Designing a nanobody against a HicA family toxin

A tryptophan on a helix is the most distinctive residue of this site on the target, a HicA family toxin from a type II toxin-antitoxin system. The strands beside it mix hydrophobic and positively charged side chains. Every structure and outcome here is computed, and no binding has been measured.

Target sequence: MRQQVLSLRKKQRNTLEQLFKTPVPQGIKWTEIESLVKALGGVIKEGRGSRCKFLLNNSIACFHRPHPSPDTDKGAVESVRDWLLSIGVKP

Starting nanobody: EVQLVESGGGLVQPGRSLTLSCAASGSTIRFSEMGWYRQAPGKQRELVAAILGGEPDYADSVKGRFTISRDNAKNSIYLQMNSLRPEDTALYYCARDGFYGDGDLYWGQGTQVTVSS

Numbering is sequential along each chain and follows no antibody scheme. The binder's CDR1 loop meets the target's Asp82, Trp83 and Arg51, CDR2 lies against its His64, and CDR3 covers its Lys53 and Leu55. Each step makes substitutions in the working design, the best binder predicted so far.

Problem: With Glu55→Asp in CDR2 and Tyr100→Phe in CDR3, is the nanobody predicted to bind more tightly than at the start?

Solution: Yes, more tightly, and both substitutions carry forward. Glu55 rests against the target's His64, whereas the shorter Asp55 hydrogen-bonds to it. Phe100 sheds a hydroxyl and stays against the target's hydrophobic Leu55. Either change could be responsible.

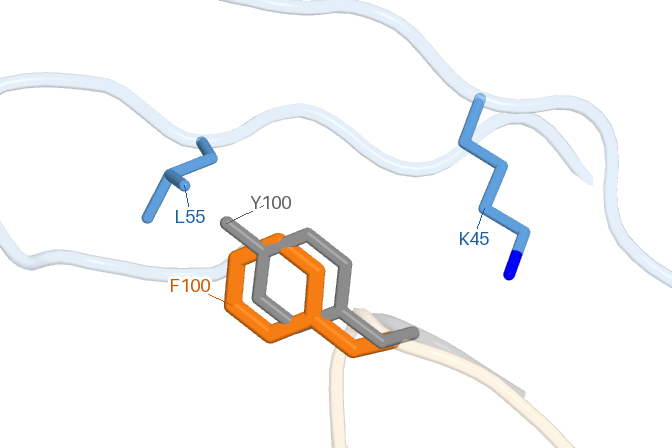
Tyr100→Phe, with the old side chain gray, the new one orange, and the target's Lys45 and Leu55 blue. In every panel, a dashed line is a polar contact in that particular model; the description keeps to bonds found in a majority of the models.

Problem: Do Phe31→Ala in CDR1 and Asp97→Thr in CDR3 make a poorer predicted binder than the working design?

Solution: Yes, a far poorer one, with no reliable placement on the target. Alanine lacks the ring that lies against the target's Ala61, Asp82 and Trp83, and threonine lacks the charge that pairs with its Lys53. Lost aromatic packing is a plausible cause, though this step cannot isolate it.

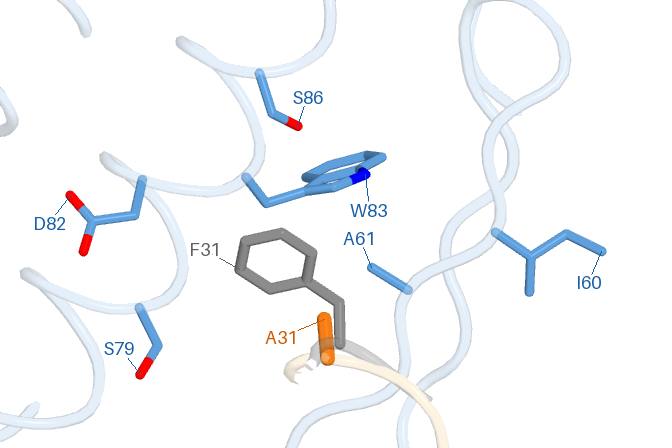
Phe31→Ala laid onto the earlier pose, near the target's Ala61, Asp82 and Trp83.

Problem: Where do Glu33→Trp in CDR1 and Phe99→Gln in CDR3 put predicted binding, relative to the working design?

Solution: Far behind, and the bound arrangement becomes uncertain. Glu33 forms salt bridges with the target's Arg48 and Arg51, which tryptophan cannot replace. Phe99 nestles among the target's Val43, Lys45, Lys53, Phe54, Leu55 and Ile60, a carbon-rich surface that probably suits polar glutamine poorly.

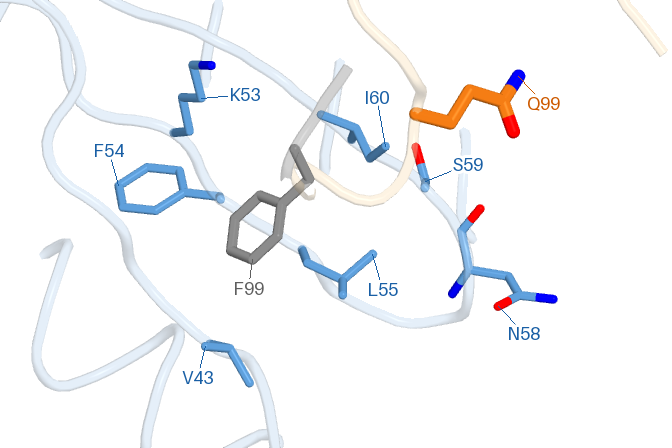
Phe99→Gln laid onto the earlier pose, among the target's Val43, Lys53, Leu55 and Ile60.

Problem: Do Phe100→Val and Gly101→Trp, both in CDR3, tighten modelled binding?

Solution: No, they loosen it. Valine gives up the ring's contact with the target's Leu55 and only grazes its Lys53. Gly101 scarcely reaches the target's Lys45, while Trp101 leans on its Arg48 and Lys53. Added contact need not pay, perhaps because the loop benefits from glycine's flexibility.

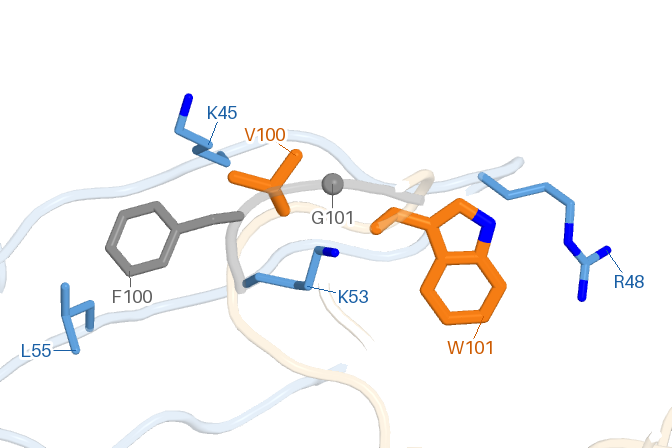
Phe100→Val and Gly101→Trp with the target's Lys45, Arg48, Lys53 and Leu55.

Problem: Is a variant with Arg30→Asn in CDR1 and Leu52→Met in CDR2 expected to be a poorer binder?

Solution: Yes, much poorer. Arg30 lies against the target's Asp82 in a salt bridge, but short, neutral asparagine finds no lasting partner. Met52 keeps leucine's contacts with the target's Arg51, Cys62, Phe63 and His64. Suspicion falls on the lost charge pair, although methionine may contribute.

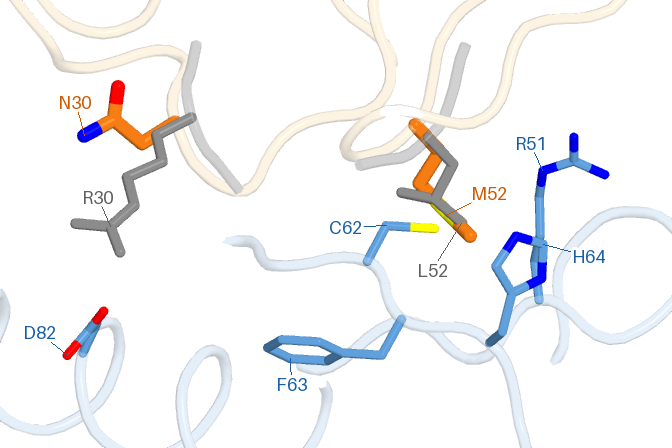
Leu52→Met and Arg30→Asn with the target's Arg51, Cys62, Phe63, His64 and Asp82.

Problem: Where does Arg30→Lys alone stand in predicted binding?

Solution: About level with the working design, which retains arginine. Lysine loses the packing against the target's Asp82 but preserves the salt bridge, suggesting that positive charge matters more here than exact shape.

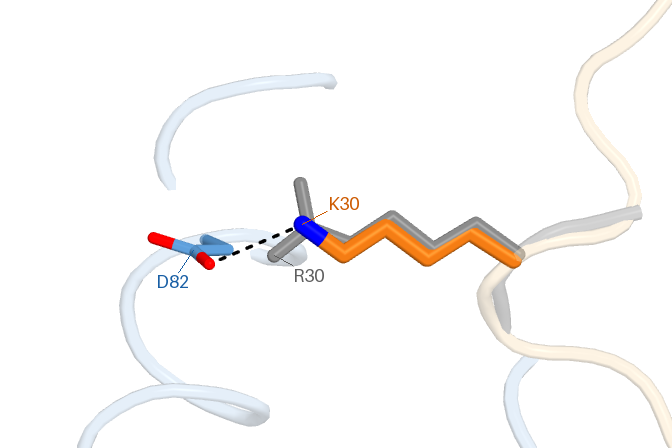
Arg30→Lys beside the target's Asp82.

Problem: Does a variant with Asp55→His and Phe99→Gln bind more tightly in the prediction?

Solution: No, far less tightly. His55 touches the target's His64 without aspartate's hydrogen bond. Gln99 merely brushes the target's Lys53 and Ile60, and the binder's Gly98 loses its backbone hydrogen bond to that lysine. The binder's Phe100 moves against the target's Val43, Lys45 and Lys53, apparently without making up the loss.

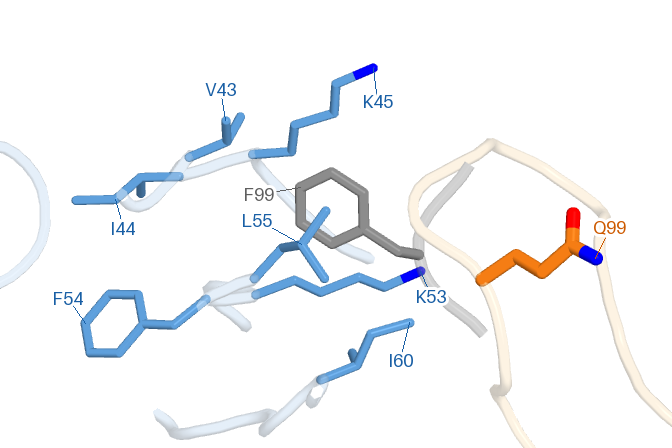
Phe99→Gln among the target's Val43, Lys45, Lys53, Leu55 and Ile60.

Problem: Do Glu33→Lys and Phe100→Ile give a poorer computed binder?

Solution: Yes, far poorer, and no dependable complex emerges. Lysine puts a positive charge where glutamate pairs with the target's Arg48 and Arg51, so repulsion is a likely cause. Isoleucine also replaces the ring beside the target's Leu55, with an effect that cannot be separated.

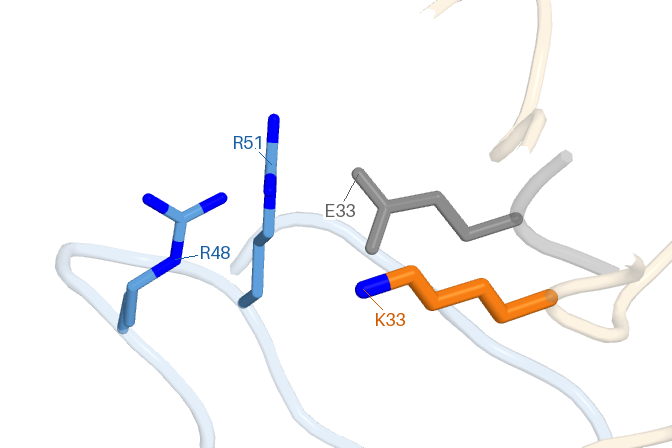
Glu33→Lys with the target's Arg48 and Arg51.

Problem: Where do Ser32→Asn in CDR1 and Gly54→Glu in CDR2 leave modelled binding?

Solution: Ahead, and both join the working design. Neither old residue holds the target steadily. Asn32 now hydrogen-bonds to the backbone of the target's Ile60, while Glu54 still has no regular partner. The new bond may explain the gain, though extra negative charge could also suit this basic surface.

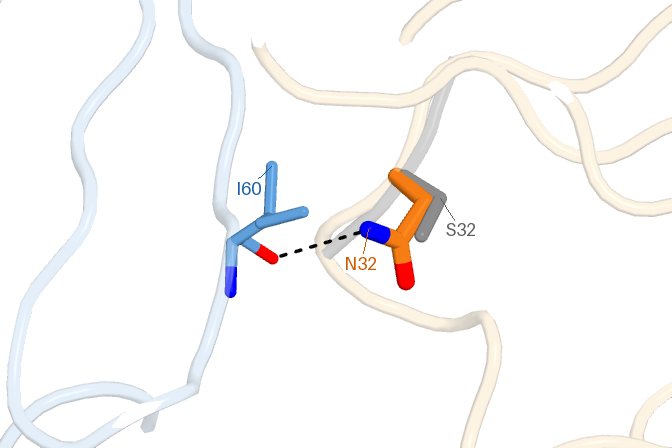
Ser32→Asn beside the target's Ile60.

Problem: Are Phe31→Tyr and Phe100→Tyr, each adding a hydroxyl, predicted to strengthen binding?

Solution: No, they weaken it. Tyr31 keeps phenylalanine's packing and its backbone hydrogen bond with the target's Cys62. Tyr100 keeps a backbone hydrogen bond that Phe100 now makes to the target's Lys45, and adds contact with its Leu55. The binder's Arg30 stops packing against the target's Asp82, hinting at a disturbance near the helix.

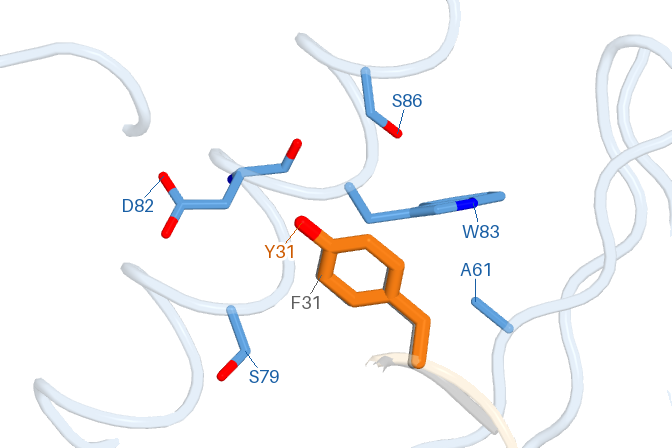
Phe31→Tyr near the target's Ala61, Asp82 and Trp83.

Problem: Is the nanobody with Glu33→Asp and Asp55→His a poorer predicted binder?

Solution: Yes, by a wide margin. Asp33 still pairs with the target's Arg51 and now touches its Cys62, but His55 trades a hydrogen bond to the target's His64 for a glancing contact. The binder shifts, and its Asp57, Gly98 and Phe99 lose their respective holds on the target's Arg48, Lys53 and Val43. Either substitution could upset the alignment.

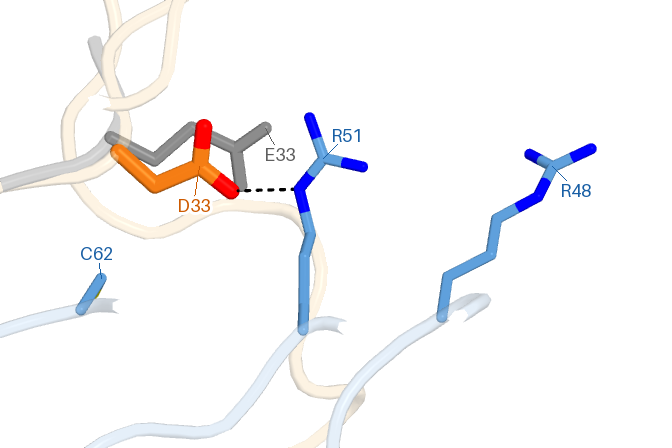
Glu33→Asp with the target's Arg48, Arg51 and Cys62.

Problem: How does a variant with Asn32→Trp and Asp55→Glu compare in computed binding?

Solution: It falls far behind. Trp32 still bonds to the backbone of the target's Ile60, and Glu55 retains aspartate's contacts with the target's His64. The binder's Phe100 loses its backbone bond to the target's Lys45, but the contacts hardly explain so large a drop. The bigger side chains may fit awkwardly.

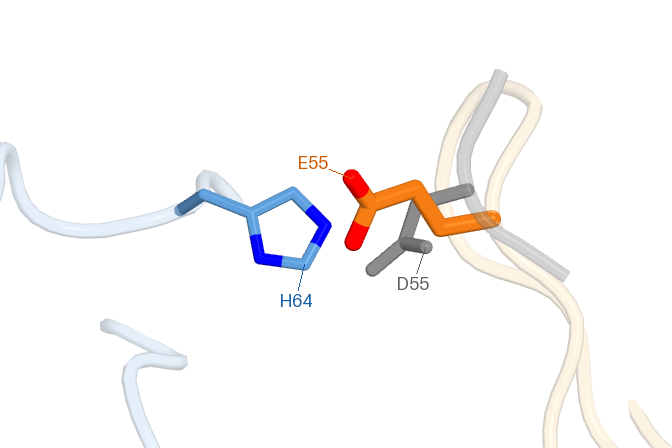
Asp55→Glu beside the target's His64.

Problem: Should we expect tighter binding from Phe31→Leu together with Asp57→Asn in CDR2?

Solution: No, far weaker binding is predicted, with no trustworthy pose. Leucine is hydrophobic but lacks the flat ring that meets the target's Trp83. Asparagine resembles aspartate in shape but cannot form its salt bridge with the target's Arg48. Both losses may matter.

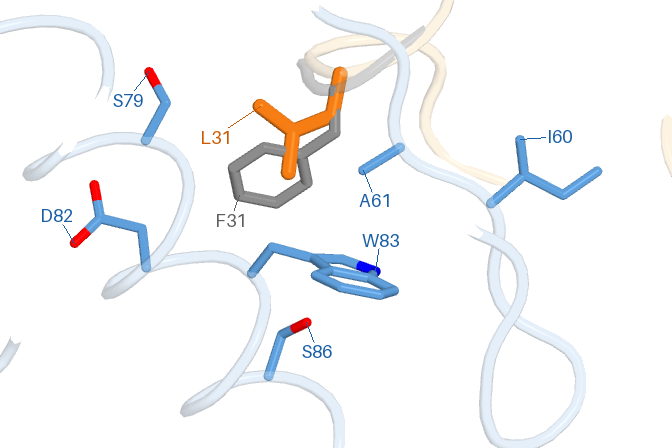
Phe31→Leu near the target's Ala61, Asp82 and Trp83.

Problem: Does Asp97→Tyr alone make a poorer modelled binder?

Solution: No, a better one, which becomes the working design. The salt bridge to the target's Lys53 disappears, and tyrosine only skims the target's Arg48. The binder's Phe100 also loses its backbone bond to the target's Lys45. These contacts do not explain the gain, but they suggest that neither bond is essential.

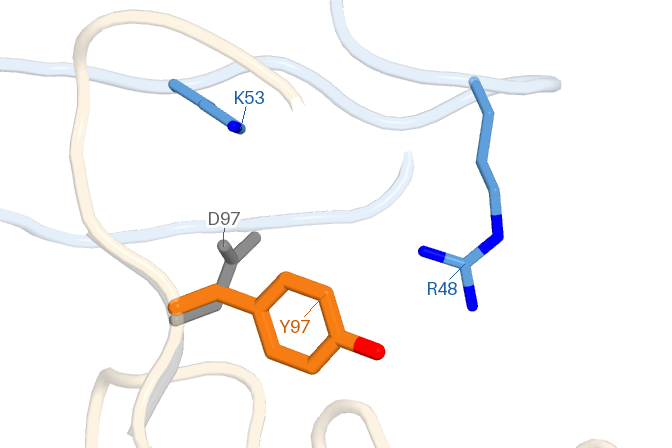
Asp97→Tyr with the target's Arg48 and Lys53.

Problem: Where does Phe100→Leu stand in predicted binding?

Solution: Roughly level with the working design, so phenylalanine stays. Leucine leaves the target's Leu55 and only just reaches its Lys45, implying that the ring's packing contributes little here.

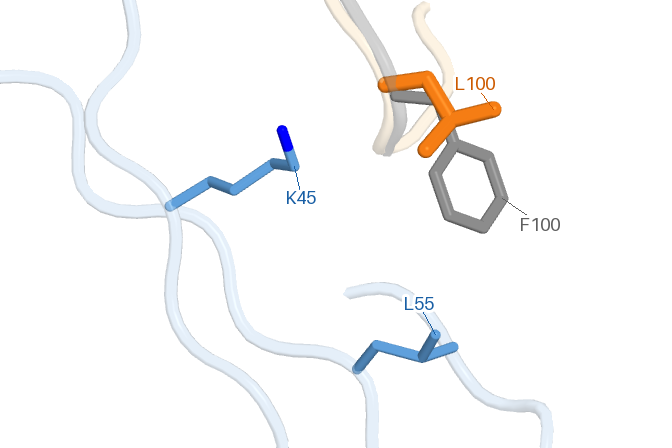
Phe100→Leu with the target's Lys45 and Leu55.

Problem: Do Phe31→Tyr and, in CDR3, Gly98→Asp tighten computed binding?

Solution: No, they loosen it greatly. Tyr31 keeps the old contacts and adds a hydrogen bond to the backbone of the target's Asp82. Asp98 preserves glycine's backbone bond to the target's Lys53, and neighbouring Phe99 gains one too. Yet the binder's Arg30 and Leu52 lose packing against the target's Asp82 and Arg51, respectively. Both Tyr31 variants disturb Arg30, which casts suspicion on the hydroxyl, but neither tests it alone.

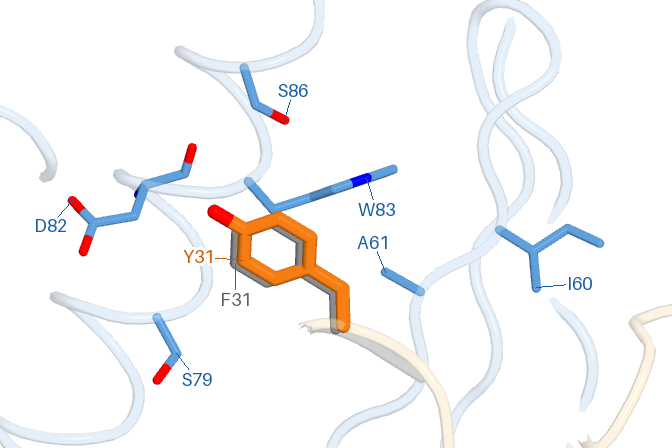
Phe31→Tyr with the target's Ala61, Ser79, Asp82, Trp83 and Ser86.

The best design overall carries Ser32→Asn, Gly54→Glu, Glu55→Asp, Asp97→Tyr and Tyr100→Phe. Its interface is modelled with confidence, and it is predicted to bind far better than the starting nanobody.

Final sequence: EVQLVESGGGLVQPGRSLTLSCAASGSTIRFNEMGWYRQAPGKQRELVAAILGEDPDYADSVKGRFTISRDNAKNSIYLQMNSLRPEDTALYYCARYGFFGDGDLYWGQGTQVTVSS

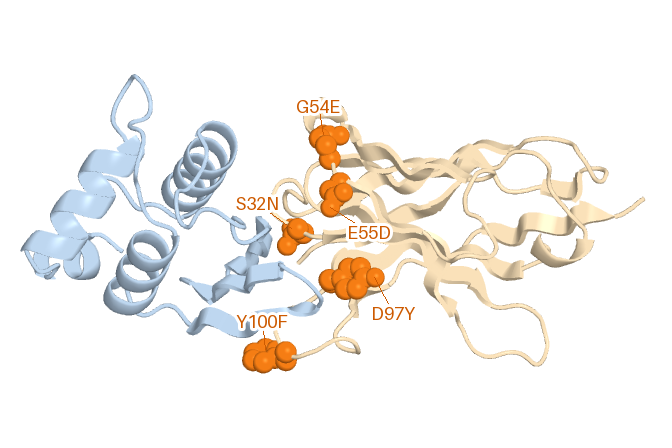
The final complex, with the target pale blue, the binder pale orange, and side chains that differ from the start as orange spheres.

What, then, does this target want? The predictions favor phenylalanine at binder position 31, against the target's Trp83, and at 99, on the patch around its Val43, Leu55 and Ile60. They favor complementary charges: arginine or lysine at 30 for the target's Asp82, and Glu33 and Asp57 for its Arg48 and Arg51. Around these, the binder's hydrophobic Leu52 and short, polar Asp55 meet the target's His64, while Asn32 and Gly98 supply hydrogen bonds to its strands. Tyrosine is preferred to aspartate at 97, and 100 accepts phenylalanine or leucine.

Most of the warnings rest on paired substitutions and remain inferences. The predictions disfavor replacing the binder's Phe31 or Phe99, removing or reversing the charges at 30, 33 and 57, and adding bulk at 32, 55, 98 or 101, even where a larger side chain brings new contacts.